Mutating a minibinder against a hexapod acylphosphatase

The target was an acylphosphatase from Hexapoda.

Target sequence: MSSSSSSEEGLVRVDFKVFGRVQGVFFRKFTQKEGRTLGLRGYCRNTSEGTVAGVLEGPIAKVEQMKGWLQTVGSPQSRIDRAEFSLATPIPDYSFKGLFGIERTL

Starting minibinder: SEEERRRREREEIRREYQEEFEEAEREAAEDPEALARKPSPNPVARQIARFAATAARPAREAEGDPEEDARDAAEAKETFWEQLLDFIRAQQ

Folding the sequences together gives this model.
């Protein structure tokens, strides 16, 4: 397989779920901003359980930085009790075409 | 009742600081980073400025559903007023 890109970093996917006071405190908006700043793709959404869940895709170094942010920083009004992450899975290409986004919850 | 008393206290705090809060929202809409750096005359003013600057930043850069954004903003504001009451009580 050949690529025309001169930049070849392995991409990984991580699913996440963040527990605590993470809804109604702009958590998704700050997650979107941080994800875009790190050049990650994926999304986050509120869940019916009161958590925020989503997907991170990108170079492993940036994904690890985002995991740290989700565990310890979050939005100013949030209280992060814990975050759960899947194992990082290598992926051949991004599953998402656009910037990191927010998805609707039901 | 204690529940009624707490509700009245929250209403009084909101009324007392509403004008300062709205001014902070207007300042944050123009430049949230400048508001965040501005010296505050007291700890309550600092909490108000911090929230307003925080709330303005994602809204300025966000794309998405205006109705969800409005609901998120309203929820965050209600959370702020509850946290401000607790903050003021902790100052005493």
């Amino acid at each position: 397989m050949s690529s025309s890109s001169s930049s070849e970093e392995g991409l990984v996917r991580v699913d996440f779920k963040v527990f605590g006071r993470v809804q109604g405190v702009f958590f998704r908006k700050f997650t979107q901003k941080e994800g875009r700043t790190l050049g990650l793709r994926g999304y986050c959404r509120n869940t019916s359980e009161g958590t925020v869940a989503g997907v991170l895709e990108g170079p492993i170094a940036k994904v690890e930085q985002m995991k740290g942010w989700l565990q310890t920083v979050g939005s100013p009004q949030s209280r992060i009790d814990r975050a759960e992450f899947s194992l990082a899975t290598p992926i051949p290409d991004y599953s998402f075409k656009g910037l990191f986004g927010i998805e609707r919850t039901l | 009742s204690e529940e009624e008393r707490r509700r009245r206290e929250r209403e009084e705090i909101r009324r007392e600081y509403q004008e300062e809060f709205e001014e902070a929202e207007r300042e944050a809409a123009e430049d949230p980073e400048a508001l965040a750096r501005k010296p505050s005359p007291n700890p309550v003013a600092r909490q108000i400025a911090r929230f307003a600057a925080t709330a303005a930043r994602p809204a300025r850069e966000a794309e998405g559903d205006p109705e969800e954004d409005a609901r998120d903003a309203a929820e965050a504001k209600e959370t702020f007023w509850e946290q401000l009451l607790d903050f003021i009580r902790a100052q005493q």

All structures and binding outcomes here were computed, not measured.

As a result of F51L+Q83L, predicted affinity decreased relative to the starting design, which remained the parent. In the parent, Phe51 in binder helix 3 packed against target Phe26 and Gln77, while Gln83 in helix 4 only grazed target Arg21 and Gln77. The mutations replaced an aromatic ring and a polar amide with leucines. The complex could no longer be modelled with confidence, so neither leucine could be singled out as the cause.

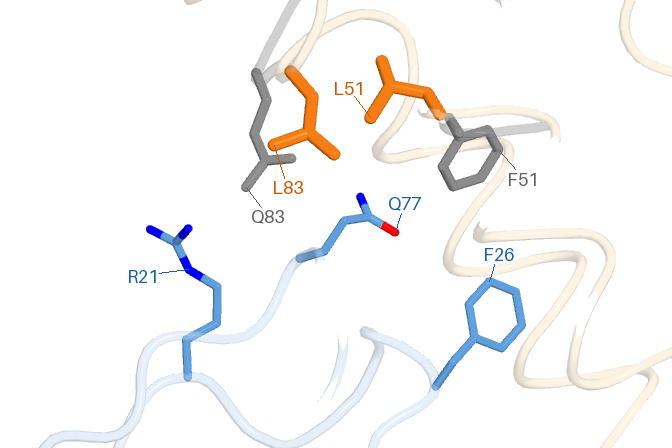
F51L+Q83L overlaid on the parent's pose near target Arg21, Phe26 and Gln77, with old side chains in gray, new ones in orange and target residues in blue. Here and below, any dashes link polar atoms that lie close in one sampled model; the text goes by what most predictions agree on, which may be fewer bonds.

If F51L+T54F were made, binding would probably be compromised, and the parent was kept. Thr54, a turn along helix 3 from Phe51, lay against target Phe30 and Pro76. No reliable pose emerged for this design either. A phenylalanine may have been too bulky for the space that threonine filled, but F51L was common to this design and the previous one and could also have been responsible.

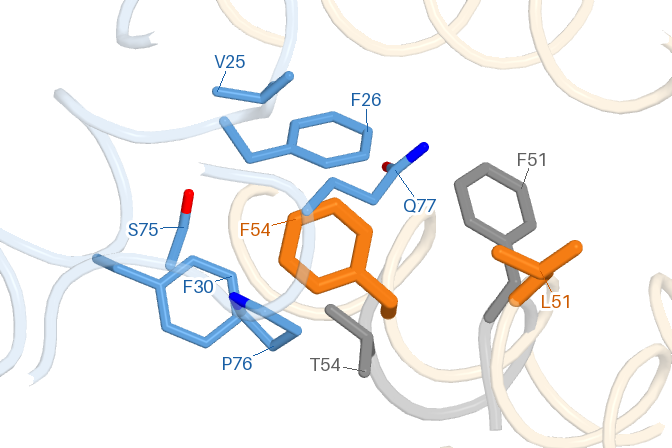
F51L+T54F overlaid on the parent's pose, with target residues including Phe26, Phe30, Pro76 and Gln77.

After F51Y+D72E, the binder was predicted to hold the target far more tightly than the parent did. Asp72 in helix 4 had formed a salt bridge with target Arg28. Glu72 kept that bridge, packed against target Gly24 and Phe26, and hydrogen bonded to the backbone of Phe26. Its extra methylene plausibly let the carboxylate reach into this target loop, where a backbone NH would suit a negatively charged acceptor. Tyr51 still touched target Gln77 but no longer Phe26. The new contacts pointed toward Glu72, although the mutations were not tested separately. This design became the parent.

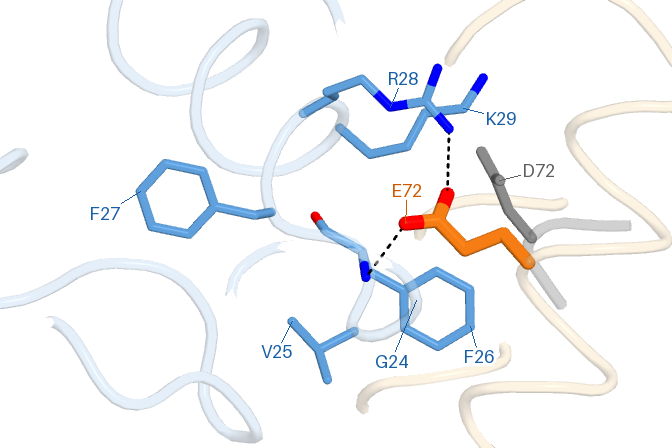
D72E beside the target stretch from Gly24 to Lys29.

With T54Y+E72I, predicted affinity fell sharply, and the design was set aside. Isoleucine at binder position 72 had no way to reproduce the glutamate's salt bridge to target Arg28 or its hydrogen bond to the Phe26 backbone. Tyrosine at position 54 again put a large ring where threonine had fitted against target Phe30 and Pro76. Either change might have disrupted the interface, and the predicted pose was too uncertain to tell.

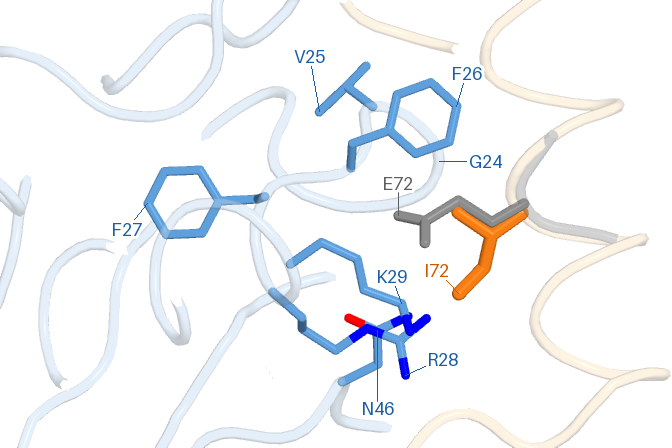
E72I overlaid on the parent's pose, with target Gly24 through Lys29 and Asn46.

If P58A were introduced, binding would probably improve. Pro58 in binder helix 3 had rested on target Phe26 and Lys29, whereas Ala58 touched only Phe26. Its neighbours gained contacts: binder Arg57 now packed on target Phe30, and binder Glu61 on target Lys29 and Lys33, though the salt bridge from binder Asp65 to target Arg104 was lost in this model. Proline lacks the backbone NH that a helix uses for hydrogen bonding, so alanine may have let the helix settle more evenly against the target. As the only mutation, P58A could be credited with the gain, and it was carried forward.

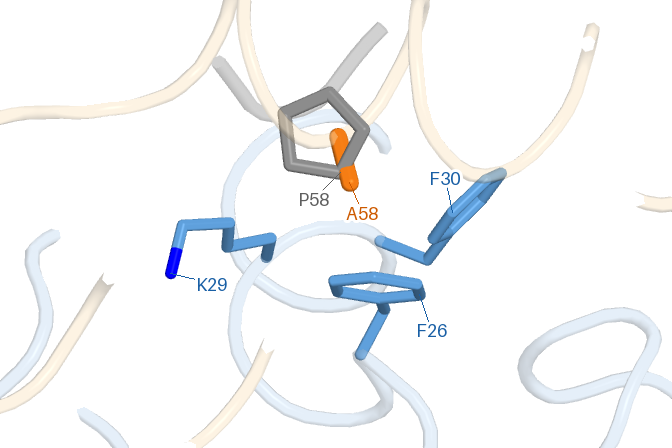
P58A next to target Phe26, Lys29 and Phe30.

After E25R+R46Q, the binder was expected to hold on more loosely than the parent, so neither mutation was kept. Position 25 in binder helix 1 switched from acidic to basic, and position 46 in helix 3 lost its positive charge. Neither had a persistent contact with the target before or after, so the contacts did not explain the loss.

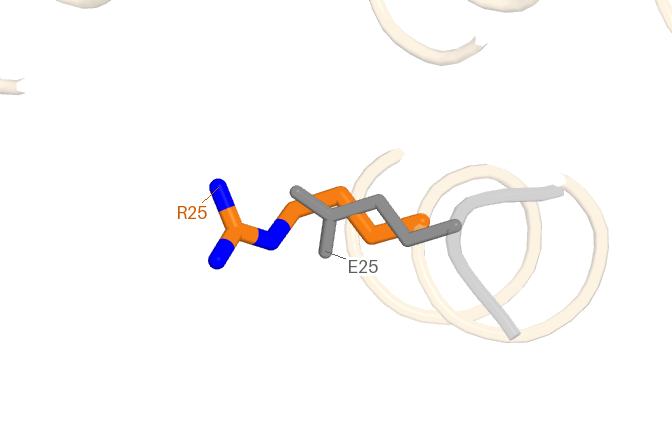
E25R, with no target residue close enough to be drawn.

As a result of Y51G+E68D, predicted affinity increased, and this design took over as the parent. Tyr51 had packed on target Gln77, while Gly51 made no lasting contact. In binder helix 4, Glu68 had paired with target Arg28 and hydrogen bonded to target Thr105, and the shorter Asp68 kept only the salt bridge. The outcome improved even as contacts disappeared, so they offered no direct explanation. A less flexible acid might have paired with Arg28 at a lower cost in mobility, but the credit could not be divided between the mutations. A ring at position 51 was evidently dispensable in this background.

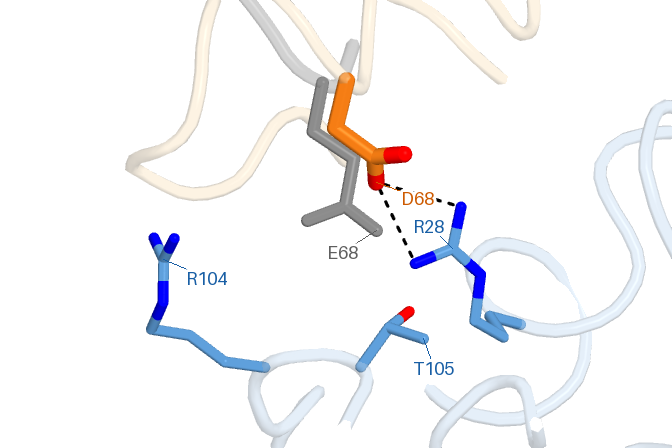
E68D with target Arg28, Arg104 and Thr105.

If E63R+E75V were made, binding would probably be badly compromised, and the parent stayed in place. Glu63, in the binder loop between helices 3 and 4, had formed a salt bridge with target Arg36, and an arginine there would be expected to repel that partner. Glu75 in helix 4 had packed against target Gly24, and valine is shorter, branched and less suited to a helix. These remained possible causes only, since the design gave no trustworthy pose.

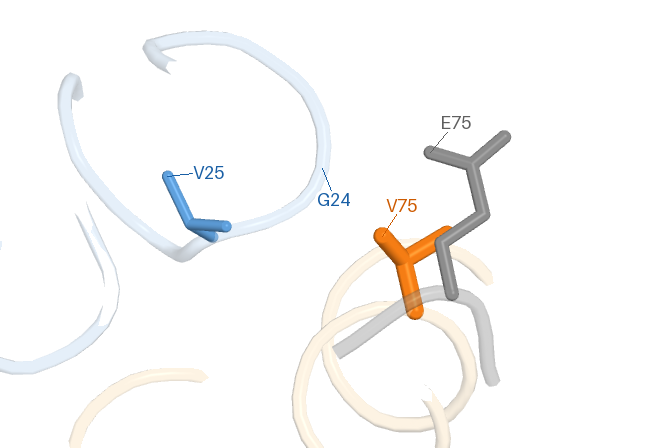
E75V overlaid on the parent's pose beside target Gly24 and Val25.

After K38R+A70R, the binder was predicted to hold on about as tightly as the parent, which was retained. Position 38 in a binder loop and position 70 in helix 4 had no regular contact with the target in either design, which probably explained why arginines were tolerated. Binder Thr79 picked up packing against target Val25 without any clear benefit.

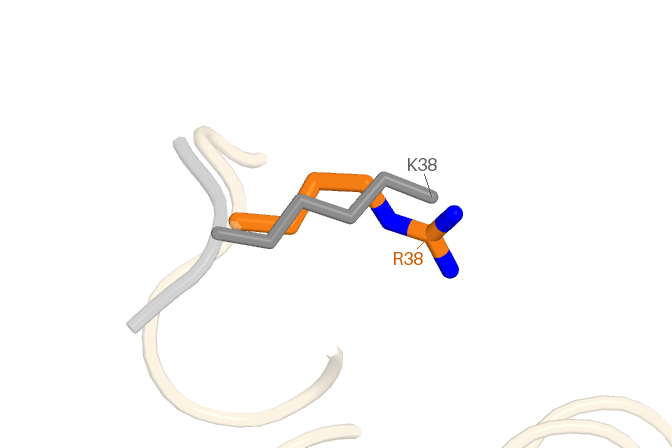
K38R, with no target residue near enough to show.

R57K+D68E caused a large decrease in predicted affinity and was not carried forward. Binder Arg57 had packed on target Phe30, but Lys57 scarcely reached it, perhaps because lysine offers less surface to an aromatic ring. Glu68 formed a salt bridge with target Arg28 just as Asp68 had. The result was consistent with a preference for aspartate at position 68, but the weakened Phe30 contact could also have contributed, and these modest contact changes did not account for the size of the drop.

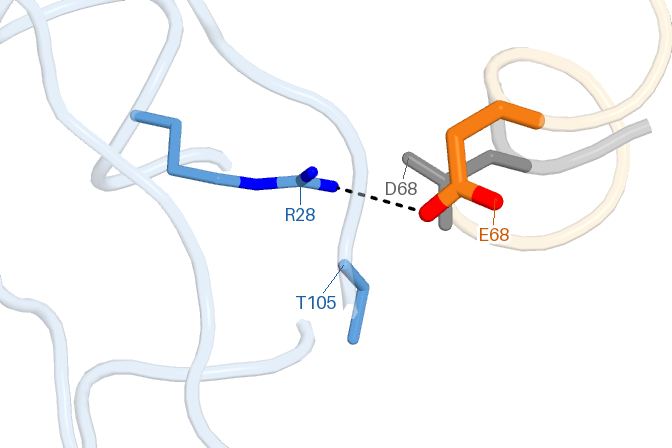
D68E with target Arg28 and Thr105.

If R57I were made, binding would probably be about unchanged, so the parent kept its arginine. Binder Ile57 preserved the packing on target Phe30 and also touched target Lys33. Nearby, binder Glu63 gave up its salt bridge with target Arg36 and packed on target Ile102 instead. This single mutation suggested that position 57 needed surface to lay against Phe30 more than it needed a positive charge.

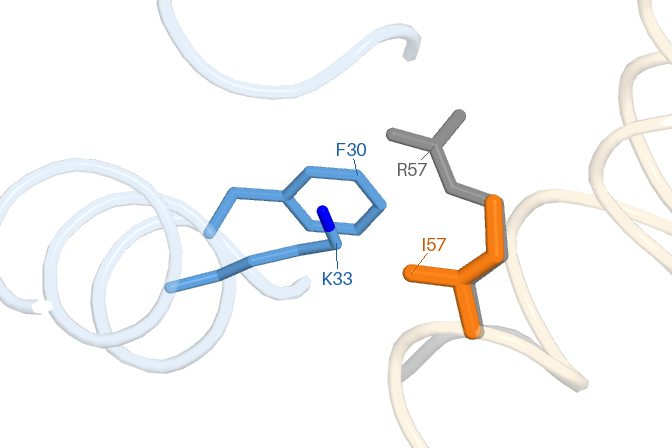
R57I against target Phe30 and Lys33.

After E61Y+D69V, the modelled hold on the target was far looser than the parent's, and the design was dropped. Glu61 in binder helix 3 had packed on target Lys29 and Lys33 and hydrogen bonded with target Gln32. Asp69 in helix 4 had formed a salt bridge with Lys29. The mutations stripped negative charge from around the same lysine, a plausible reason why no confident complex was found, though the bulk of the tyrosine could also have interfered.

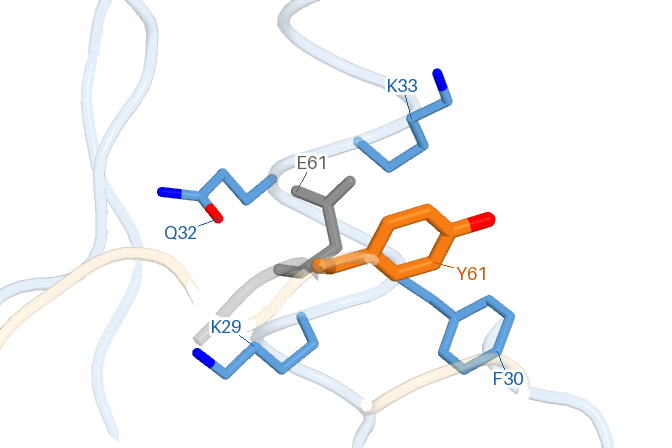
E61Y with target Lys29, Phe30, Gln32 and Lys33.

As a result of E63M+E75Q, predicted affinity decreased steeply, leaving the parent unchanged. Binder Met63 lost the salt bridge to target Arg36 and found no stable contact to replace it, while binder Gln75 still packed on target Gly24. The effects spread further: binder Glu61 lost its hydrogen bonding with target Gln32, and binder Glu72 lost a salt bridge it made with target Lys29 in the parent. The Arg36 bridge had also vanished with R57I at no evident cost, so the wider loosening, or the reduced negative charge facing a basic surface, seemed a likelier explanation than that bridge alone.

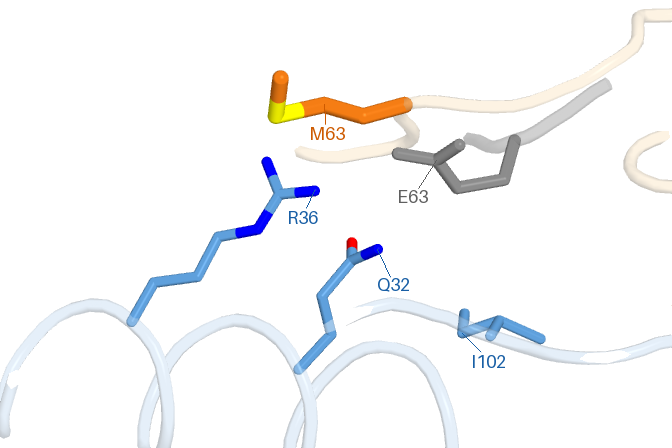
E63M with target Gln32, Arg36 and Ile102.

If D69S+E72P were introduced, binding would probably be severely impaired, and the design was not pursued. Binder Asp69 had paired with target Lys29, and binder Glu72 with both Arg28 and Lys29 while also hydrogen bonding to the Phe26 backbone. Serine and proline could supply none of that charge, and proline was also liable to distort helix 4. The model did not arrive at a dependable pose.

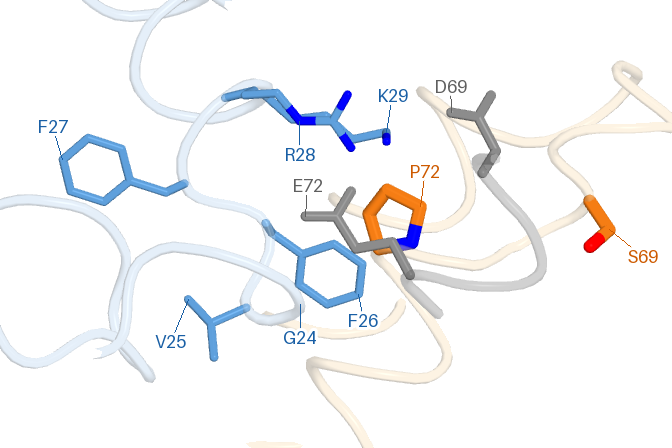
D69S+E72P overlaid on the parent's pose along target Gly24 to Lys29.

After D65K+D69L, the binder was predicted to hold on much more loosely than the parent, which again stood. In the current parent, Asp65 in the binder loop formed a salt bridge with target Arg104. Lysine reversed that charge, while leucine removed the Asp69 carboxylate that paired with target Lys29. The placement of the binder became uncertain, in keeping with the idea that this basic face of the target favored acidic partners.

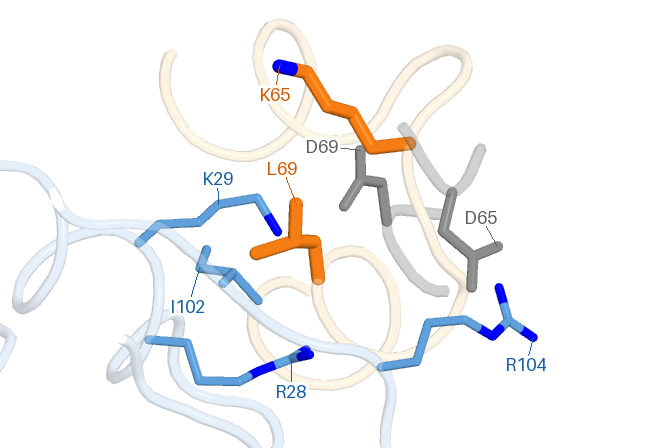
D65K+D69L overlaid on the parent's pose, with target Arg28, Lys29, Ile102 and Arg104.

With A55G+E72L, predicted affinity decreased greatly, and both mutations were discarded. Ala55 in binder helix 3 had packed on target Phe26, and glycine removed that methyl group while making the helix more flexible. Leu72 offered nonpolar surface but could not replace the glutamate's salt bridges or its hydrogen bond to the target backbone. As with isoleucine and proline at position 72, no convincing pose was obtained, although each of those designs also carried a second mutation.

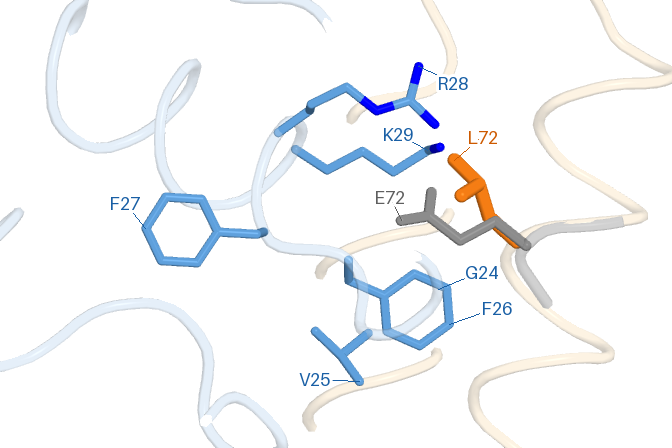
E72L overlaid on the parent's pose beside target Gly24 through Lys29.

If R57K+D65N were made, binding would probably be weakened, so the parent was kept. Binder Lys57 again made only glancing contact with target Phe30, and the neutral Asn65 merely brushed target Arg104 where aspartate had formed a salt bridge. Further along the binder, Thr79 gained packing on target Arg21 and Val25, and Glu82 gained a salt bridge with Arg21. These additions apparently did not make up for the losses.

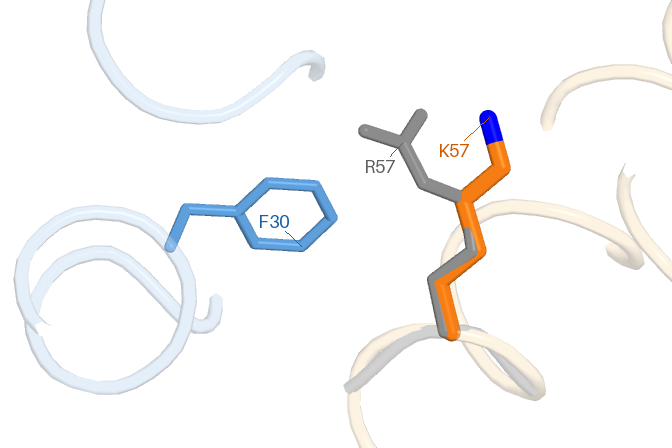
R57K beside target Phe30.

The best design overall was the one reached with Y51G+E68D, which differed from the start by F51G+P58A+E68D+D72E. Its interface was modelled with confidence, and its predicted binding was far stronger than that of the starting design.

Final minibinder: SEEERRRREREEIRREYQEEFEEAEREAAEDPEALARKPSPNPVARQIARGAATAARAAREAEGDPEDDAREAAEAKETFWEQLLDFIRAQQ

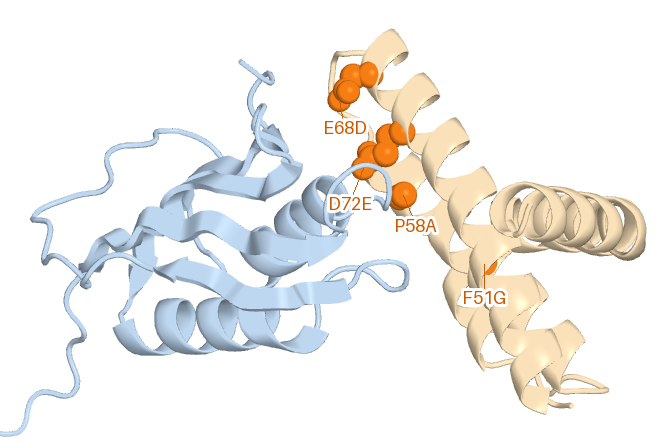
The whole final complex, with the target in pale blue, the binder in pale orange and the side chains that differ from the start as orange spheres.

Taken together, the predictions favored a binder that covered target Phe26 and Phe30 with mostly compact side chains and met the surrounding positive charges with acids. In binder helix 3, that meant Thr54, Ala55 and Ala58 against Phe26, with Thr54 also on Phe30 and Pro76. Position 57 accepted arginine or isoleucine against Phe30, and position 51 did not require a side chain in the final background. In helix 4, Glu72 appeared central, reaching target Arg28, Lys29 and the Phe26 backbone. It was supported by binder Asp68 on target Arg28, Asp69 on Lys29, Glu61 on Lys29, Gln32 and Lys33, Glu63 on Arg36 and Asp65 on Arg104. Binder Glu75 and Ala76 lay against the target's Gly24 loop, and Ala76 and Gln83 hydrogen bonded with target Gln77.

The predictions disfavored proline at binder position 58, and they went against designs that neutralized or reversed the interface acids, put an aromatic ring at 54, or placed lysine at 57. Only the preference at 58 and the tolerance for isoleucine at 57 came from single mutations, so the rest was inferred from paired changes.